# Reading a nanobody interface on YerC/YecD

The target is the TrpR-related protein YerC/YecD from unclassified Bacillota, possibly just one domain of it: MDDKYLMLYEAFLTCESQDEIRVFLEDVCTYKEIEAMADRLWVARLLSAGYTYEHIEKMTSISSATISRVNRCLIKGNGGYRNVLEKSGTK

The starting binder is a 117-residue nanobody: QVQLVESGGGLVQSGDSLRLSCTASGRISSFLSMGWYRQAPGKRRELVADILNNGETFYADSVKGRFTISRDNTKDTVYLQMNSLKPEDTAVYYCNAIGLRSKRWYWGKGTQVTVSS

Modelled complex:
Amino acid sequence: MDDKYLMLYEAFLTCESQDEIRVFLEDVCTYKEIEAMADRLWVARLLSAGYTYEHIEKMTSISSATISRVNRCLIKGNGGYRNVLEKSGTK
Amino acid sequence: QVQLVESGGGLVQSGDSLRLSCTASGRISSFLSMGWYRQAPGKRRELVADILNNGETFYADSVKGRFTISRDNTKDTVYLQMNSLKPEDTAVYYCNAIGLRSKRWYWGKGTQVTVSS
Repeated sequence: MDDKYLMLYEAFLTCESQDEIRVFLEDVCTYKEIEAMADRLWVARLLSAGYTYEHIEKMTSISSATISRVNRCLIKGNGGYRNVLEKSGTK
Repeated sequence: QVQLVESGGGLVQSGDSLRLSCTASGRISSFLSMGWYRQAPGKRRELVADILNNGETFYADSVKGRFTISRDNTKDTVYLQMNSLKPEDTAVYYCNAIGLRSKRWYWGKGTQVTVSS
């Protein structure tokens, strides 16, 4: 694995609170990048709860292309969405 | 803090109707959506019906044509009209709301619906 990617993963593991993660993301990412990540996770939660694409589109105004990509990653991806949603407790 | 209180559950026979009500402690215009989930013993909680703040409605395939969700903003109440009930509709029904700005998910305590054959 390239050292710069390992350094990035280790940086997230160093954060000990939501505020530390927020400040790190605000320095590293644009607001649009943070918003896109937040939108994708929210879509993943809605899909996991049984919402259809049409339902999510009307509810969030997030594009069908984004919803479809998130769904593909939920079903056939590396398990990143599934792991986070399971650990955070589906409520 | 948001409180959701369900009512209208009970024991009925196959083919009967029931109407569930969910009253919010605050104004329902402050939610992105309100809806109903159900959970049968040993199963995961599943979405049944949802109504958005703009009035659009959505239903699980298993209840389409039989269930109708509606709301009364003056009473801060959401209703689920359940017609042509089947034994497989037996579950605890939970009212749900999602905050418009907070995106937080709020849940009622649930009301039991039992449909005997």

The site combines helical target residues, including Trp42, Arg45, Leu46, Ala49, His55, Lys58 and Met59, with a loop bearing Tyr51. The binder meets it with its three variable loops (CDR1, CDR2 and CDR3) and some framework. Numbering is sequential along each chain and follows no antibody scheme. All structures and binding effects here are computed, not measured, and may be mistaken.

## CDR2 and CDR3 across the site

Q: What does p.Phe58Gln + p.Ile98Thr do to the starting design?

A: It brings a large predicted loss. Binder Phe58 in CDR2 originally lies against target Glu54, His55 and Lys58, while Ile98 in CDR3 grazes target Tyr51 and Met59. Both become polar, perhaps costing hydrophobic cover, but the mutant has no reliable pose to inspect.

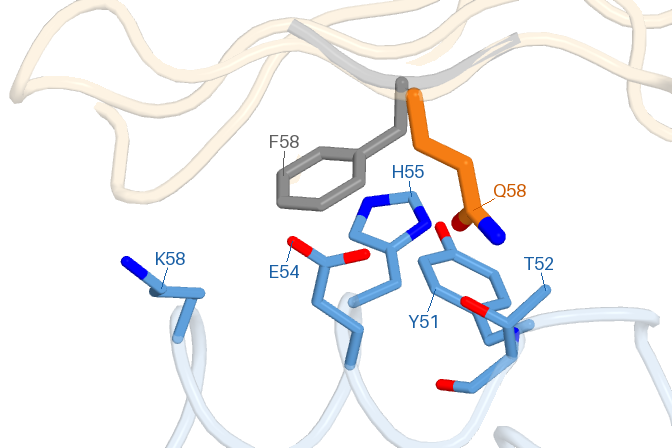
p.Phe58Gln laid onto the earlier pose near target Glu54, His55 and Lys58, with the old side chain gray, the new one orange and target residues blue. Throughout, dashed lines are the polar contacts of just the one model drawn; the discussion ignores those that don't recur across predictions.

Q: How does p.Phe58Tyr + p.Trp105Phe compare?

A: The prediction is essentially unchanged, and the starting design stays. Binder Tyr58 keeps a ring against target His55 and Lys58. In CDR3, Trp105 covers target Arg45, Leu46, Ala49 and Tyr51, whereas the smaller Phe105 covers Trp42, Arg45 and Ala49. Contacts seem to be traded evenly.

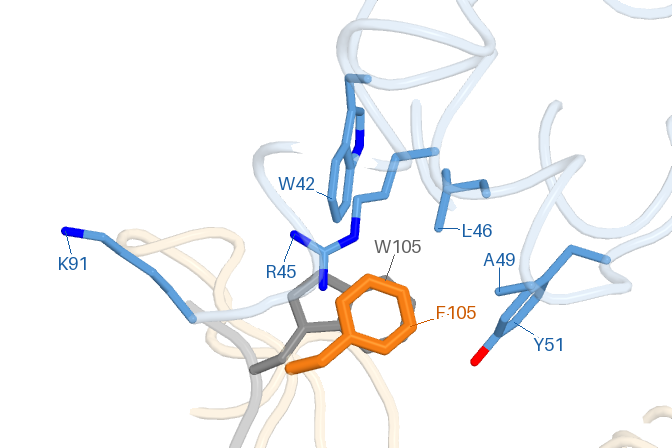
p.Trp105Phe among target Trp42, Arg45, Leu46, Ala49 and Tyr51.

Q: What about p.Leu52Thr + p.Lys103Ile?

A: This mutant underperforms badly in silico and finds no dependable pose. Binder Leu52 (CDR2) normally rests on target Lys58 and Met59, and Lys103 (CDR3) on target Trp42. Shorter, branched side chains may not reach those partners.

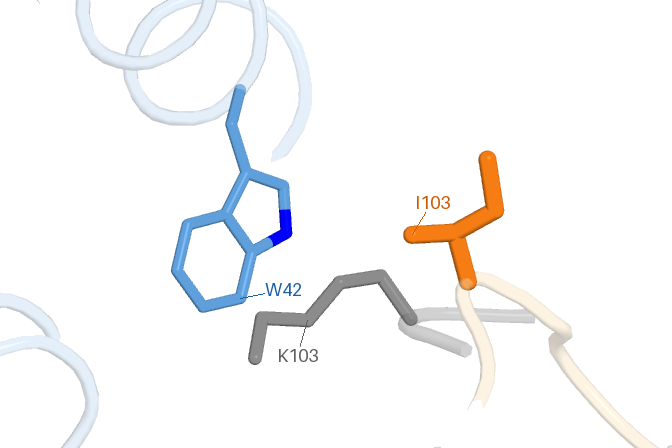
p.Lys103Ile laid onto the earlier pose beside target Trp42.

Q: And p.Phe58Val + p.Trp105Phe?

A: A predicted loss follows, with no trustworthy pose. The same binder Phe105 is tolerated alongside Tyr58, so the difference lies at position 58. In this setting, valine probably cannot replace a ring's broad contact with target His55 and Lys58.

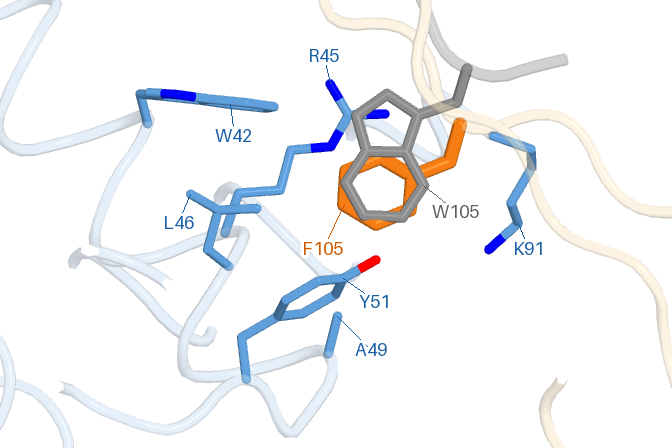
p.Trp105Phe near target Trp42, Arg45, Leu46 and Ala49.

Q: How does p.Asp50His + p.Phe58Leu fare?

A: It underperforms in silico. Binder Asp50 in CDR2 hydrogen-bonds to target His55, which Phe58 also touches, so two of that histidine's partners change at once. The mutant's placement is too uncertain to show which matters.

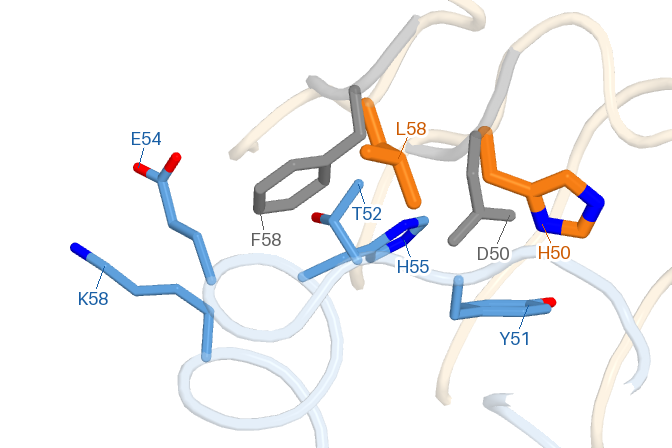
p.Asp50His + p.Phe58Leu laid onto the earlier pose around target Tyr51, His55 and Lys58.

Q: What comes of p.Leu52Phe + p.Glu56Pro?

A: The predicted loss is large, and no credible pose emerges. Proline cannot keep the salt bridge from binder Glu56 in CDR2 to target Lys58, and phenylalanine may crowd the spot leucine fills beside target Met59.

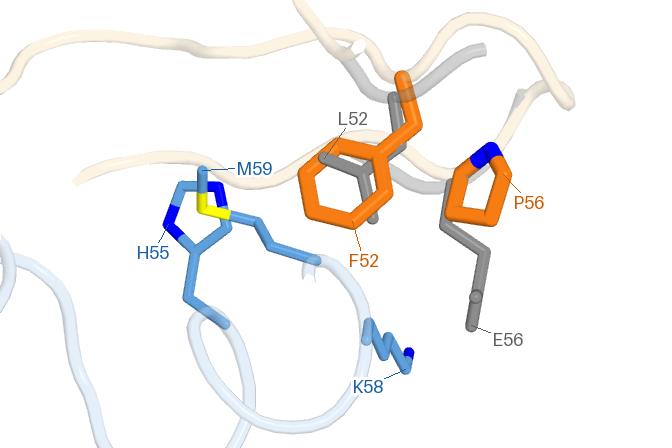
p.Leu52Phe + p.Glu56Pro near target His55, Lys58 and Met59.

Q: Where does p.Asp50Pro + p.Phe58Asn lead?

A: To a predicted gain, making this the best design so far. Binder Pro50 gives up the hydrogen bond to target His55 and packs on target Tyr51, while Asn58 only brushes target Thr52 and His55. Binder Ser33 gains a hydrogen bond to Tyr51, though framework Tyr37 loses its own. A better fit around that tyrosine may make the ring at binder position 58 dispensable.

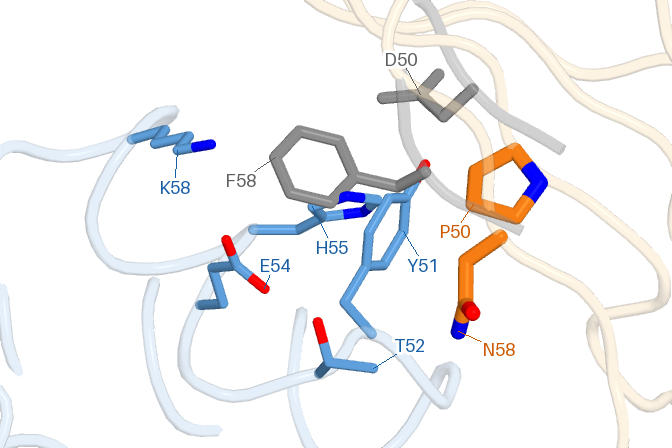
p.Asp50Pro + p.Phe58Asn around target Tyr51, Thr52, His55 and Lys58.

## The helix around target Trp42

Q: With Pro50 and Asn58 in place, what does p.Lys103Arg + p.Trp105Phe do?

A: It outperforms the best design so far in silico, and both replacements carry forward. Like the lysine, binder Arg103 lies on target Trp42, but it adds a salt bridge to target Asp39 and a hydrogen bond to the backbone of Ala38. Its guanidinium group suits such combined stacking and bonding. Binder Phe105 keeps target Arg45, Leu46 and Ala49 and adds Trp42. Either change could contribute.

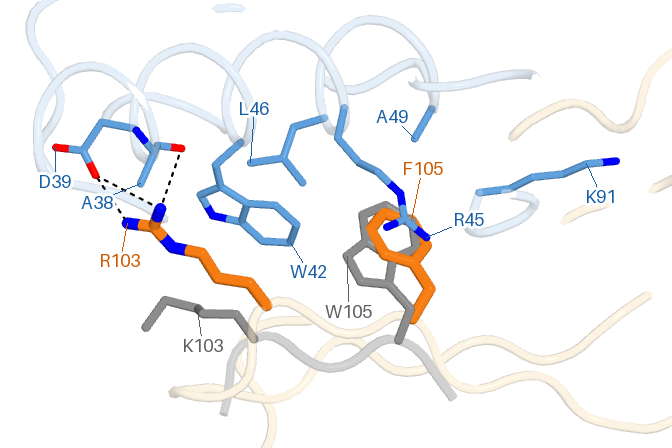
p.Lys103Arg + p.Trp105Phe along target Ala38, Asp39, Trp42, Arg45, Leu46 and Ala49.

Q: What is the effect of p.Leu32Phe + p.Phe105Ala?

A: A large predicted loss. In CDR1, binder Phe32 extends leucine's contact with target Met59 to Trp42 and Leu46. Ala105, however, leaves the patch phenylalanine covered and merely skims target Arg45 and Lys91. The extra CDR1 packing apparently cannot compensate, and may itself be unfavorable.

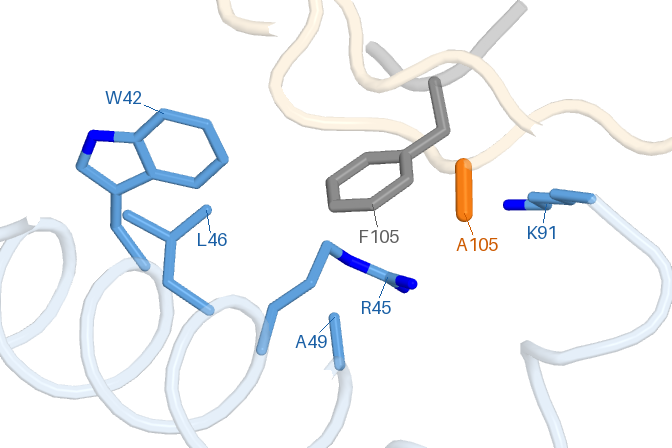
p.Phe105Ala beside target Trp42, Arg45, Leu46, Ala49 and Lys91.

Q: How does p.Pro50Asp + p.Arg103Lys turn out?

A: Restoring these starting residues underperforms heavily in silico. Binder Asp50 hydrogen-bonds to target Tyr51 and His55, but proline's packing and the contacts from binder Ser33 to Tyr51 vanish. Lys103 stays on target Trp42 without arginine's links to Ala38 and Asp39. The new hydrogen bonds seem a poor exchange.

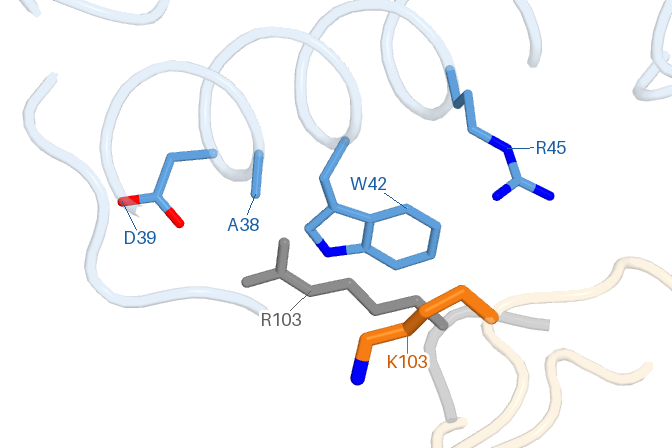
p.Arg103Lys near target Ala38, Asp39, Trp42 and Arg45.

Q: What happens with p.Leu52Tyr + p.Ile98Asp?

A: The predicted loss is steep, and the pose is unresolved. In the best design so far, binder Leu52 touches target His55 and Met59, and Ile98 touches target Trp42 and Tyr51. Tyrosine may be too bulky, and aspartate would put a charge between aromatic rings.

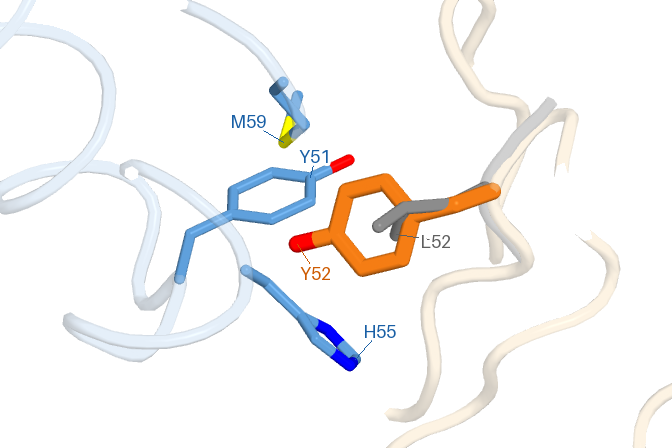
p.Leu52Tyr laid onto the earlier pose near target Tyr51, His55 and Met59.

Q: And with p.Leu32Phe + p.Arg103Glu?

A: The mutant underperforms by a wide margin in silico, with no convincing pose. Glutamate reverses the binder charge that pairs with target Asp39, so repulsion is plausible. Binder Phe32 also enlarges the side chain beside target Met59 and may share the blame.

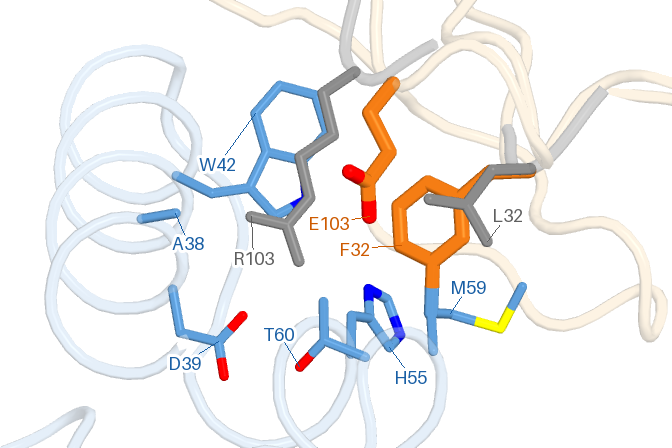
p.Leu32Phe + p.Arg103Glu near target Asp39, Trp42 and Met59.

Q: What does p.Ile98Leu + p.Phe105Leu yield?

A: It yields a large predicted loss and a different pose. Binder Leu98 shifts from isoleucine's partners, target Trp42 and Tyr51, onto the patch Phe105 occupied. Leu105 ends up by target Leu85 and Ser88. Hydrophobicity alone seems insufficient here, so shape probably matters too.

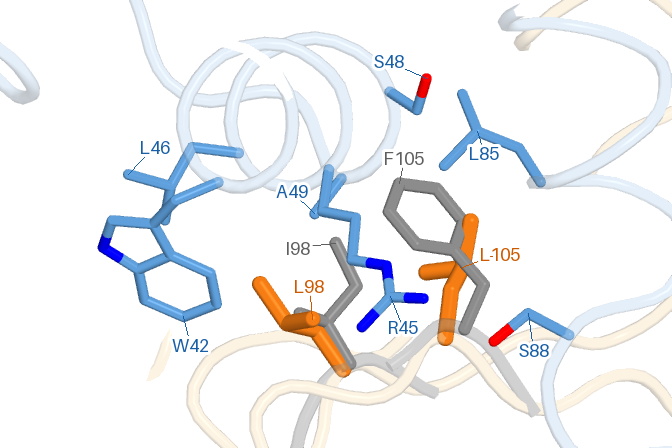
p.Ile98Leu + p.Phe105Leu with the old binder laid onto the new pose, near target Trp42, Arg45, Leu46, Leu85 and Ser88.

## CDR1, CDR2 and the surface around target Met59

Q: How does p.Leu32Pro + p.Leu52Val perform?

A: It underperforms in silico. Binder Pro32 still touches target Met59, but the shorter Val52 loses it and keeps only target His55. Binder Ser33 also lets go of target Tyr51. Reduced reach or a reshaped CDR1 could be responsible.

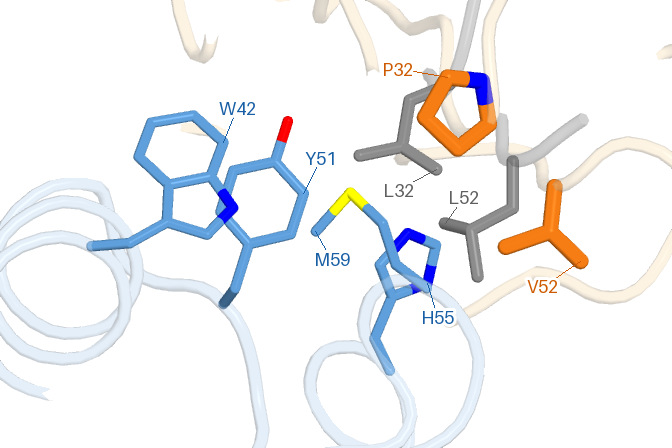
p.Leu32Pro + p.Leu52Val near target Tyr51, His55 and Met59.

Q: What follows from p.Pro50Asn + p.Leu52Val?

A: A large loss is predicted. This time binder Val52 keeps target Met59 and loses His55, suggesting that valine cannot span both. Binder Asn50 hydrogen-bonds to target Tyr51, but the packing from proline, Ser33 and framework Leu47 onto that ring disappears.

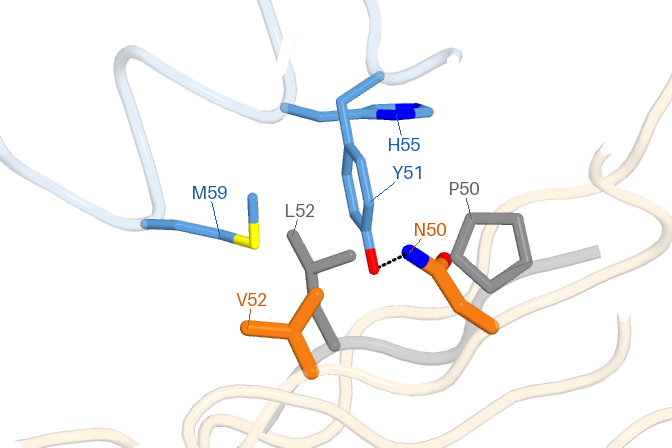
p.Pro50Asn + p.Leu52Val near target Tyr51, His55 and Met59.

Q: How about p.Leu52Phe + p.Phe105Tyr?

A: In silico it underperforms severely and settles into no clear pose. Binder position 52 gains bulk against target His55 and Met59, and position 105 gains a hydroxyl near target Leu46 and Ala49. Phe52 appears in an earlier loss too, so the hydroxyl need not be the cause.

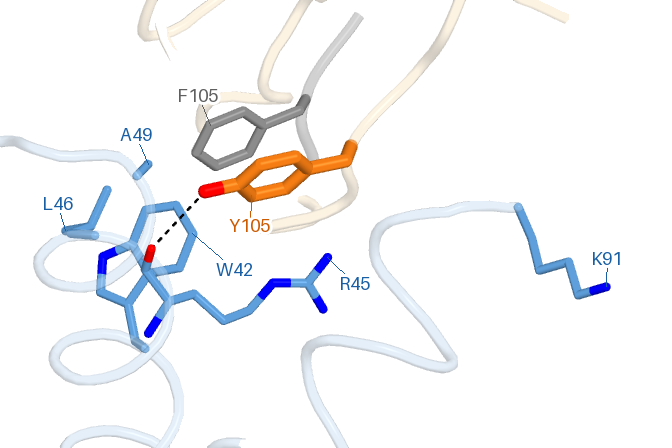
p.Phe105Tyr near target Trp42, Arg45, Leu46 and Ala49.

Q: What does p.Leu32Tyr + p.Arg103Gln bring?

A: It brings a heavy predicted loss. Binder Tyr32 adds target Trp42 to leucine's Met59 contact. Neutral Gln103 stays on Trp42 but loses both bonds to target Ala38 and Asp39, which suggests that touching the tryptophan is only part of arginine's contribution.

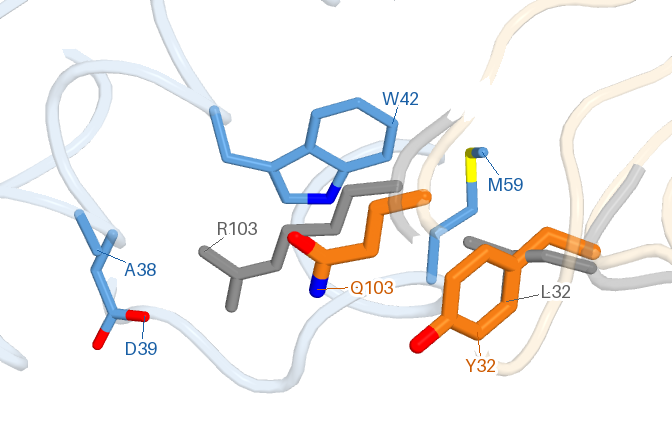
p.Leu32Tyr + p.Arg103Gln near target Ala38, Asp39, Trp42 and Met59.

Q: What is the result of p.Asn54Phe + p.Thr57Asn?

A: A predicted loss. In CDR2, binder Asn54 and Thr57 only graze target Lys58 and His55, respectively, and neither replacement makes lasting contact. Farther away, binder Arg103 loses its bond to target Ala38, and Phe105 slips off target Leu46. The local contacts do not explain this.

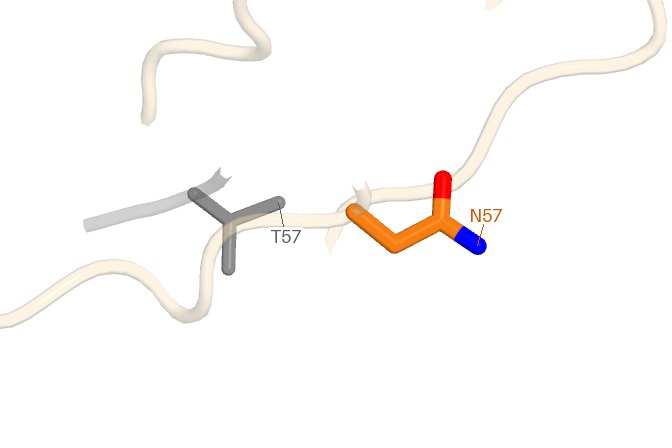
p.Thr57Asn with the old binder laid onto the new pose and no target residue close enough to draw.

Q: Where does p.Leu32Ala + p.Ser33Asp leave the design?

A: It outperforms the best design so far in silico, and both replacements stay. Binder Ala32 still reaches target Met59. Where Ser33 engaged target Tyr51, Asp33 hydrogen-bonds to target His55 and packs against it and Met59. Binder Tyr37 regains its bond to Tyr51. Carboxylate suits a histidine partner, and alanine may give it room, though their effects cannot be separated.

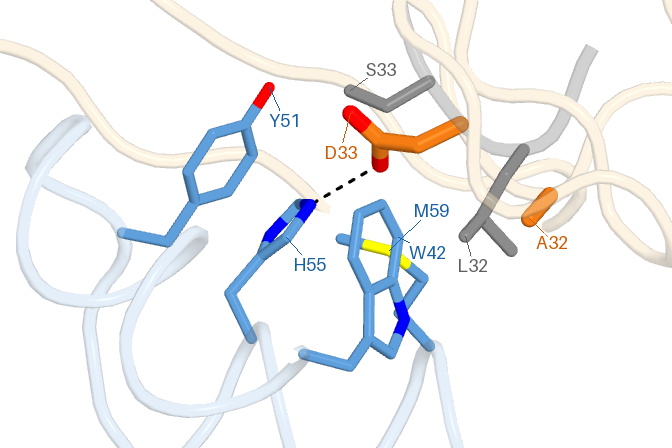
p.Leu32Ala + p.Ser33Asp near target Trp42, Tyr51, His55 and Met59.

## What this target wants

The best design overall carries p.Leu32Ala + p.Ser33Asp + p.Asp50Pro + p.Phe58Asn + p.Lys103Arg + p.Trp105Phe. It far outperforms the start in silico, and its interface is modelled with confidence.

Its sequence is: QVQLVESGGGLVQSGDSLRLSCTASGRISSFADMGWYRQAPGKRRELVAPILNNGETNYADSVKGRFTISRDNTKDTVYLQMNSLKPEDTAVYYCNAIGLRSRRFYWGKGTQVTVSS

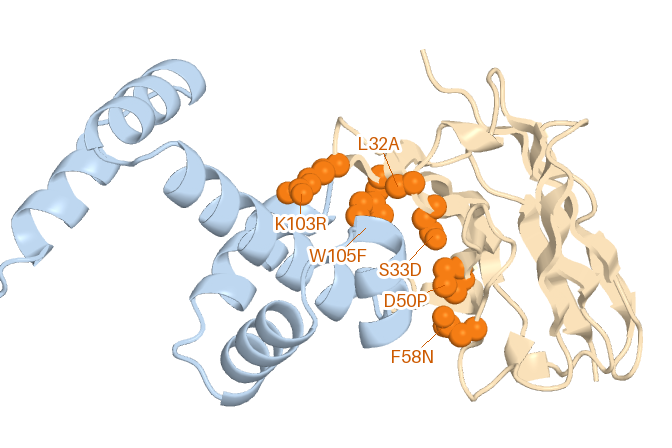
The final complex, with the target pale blue, the binder pale orange and side chains that differ from the start as orange spheres.

Along the target's Trp42 helix, the predictions favor binder Arg103, which also engages target Ala38 and Asp39, and an aromatic ring at binder position 105. Phenylalanine there covers target Trp42, Arg45, Leu46, Ala49 and Tyr51. Hydrophobic binder Ile98 links target Trp42, Tyr51 and Met59.

Around target Tyr51 and His55, they favor nonpolar packing from binder Pro50 and Leu47, with hydrogen bonds from binder Tyr37 to the tyrosine and from Asp33 and Asn58 to the histidine. Near target Lys58 and Met59, they favor a small binder Ala32, a medium-sized Leu52, and acidic Glu56 to pair with the lysine.

The predictions argue against rings at binder position 32, smaller or larger side chains at 52, polar ones at 98, giving up Pro50 or Arg103 once they are in place, and removing the ring at 105. Because the replacements come in pairs, these preferences are firmer for the combinations than for any single residue.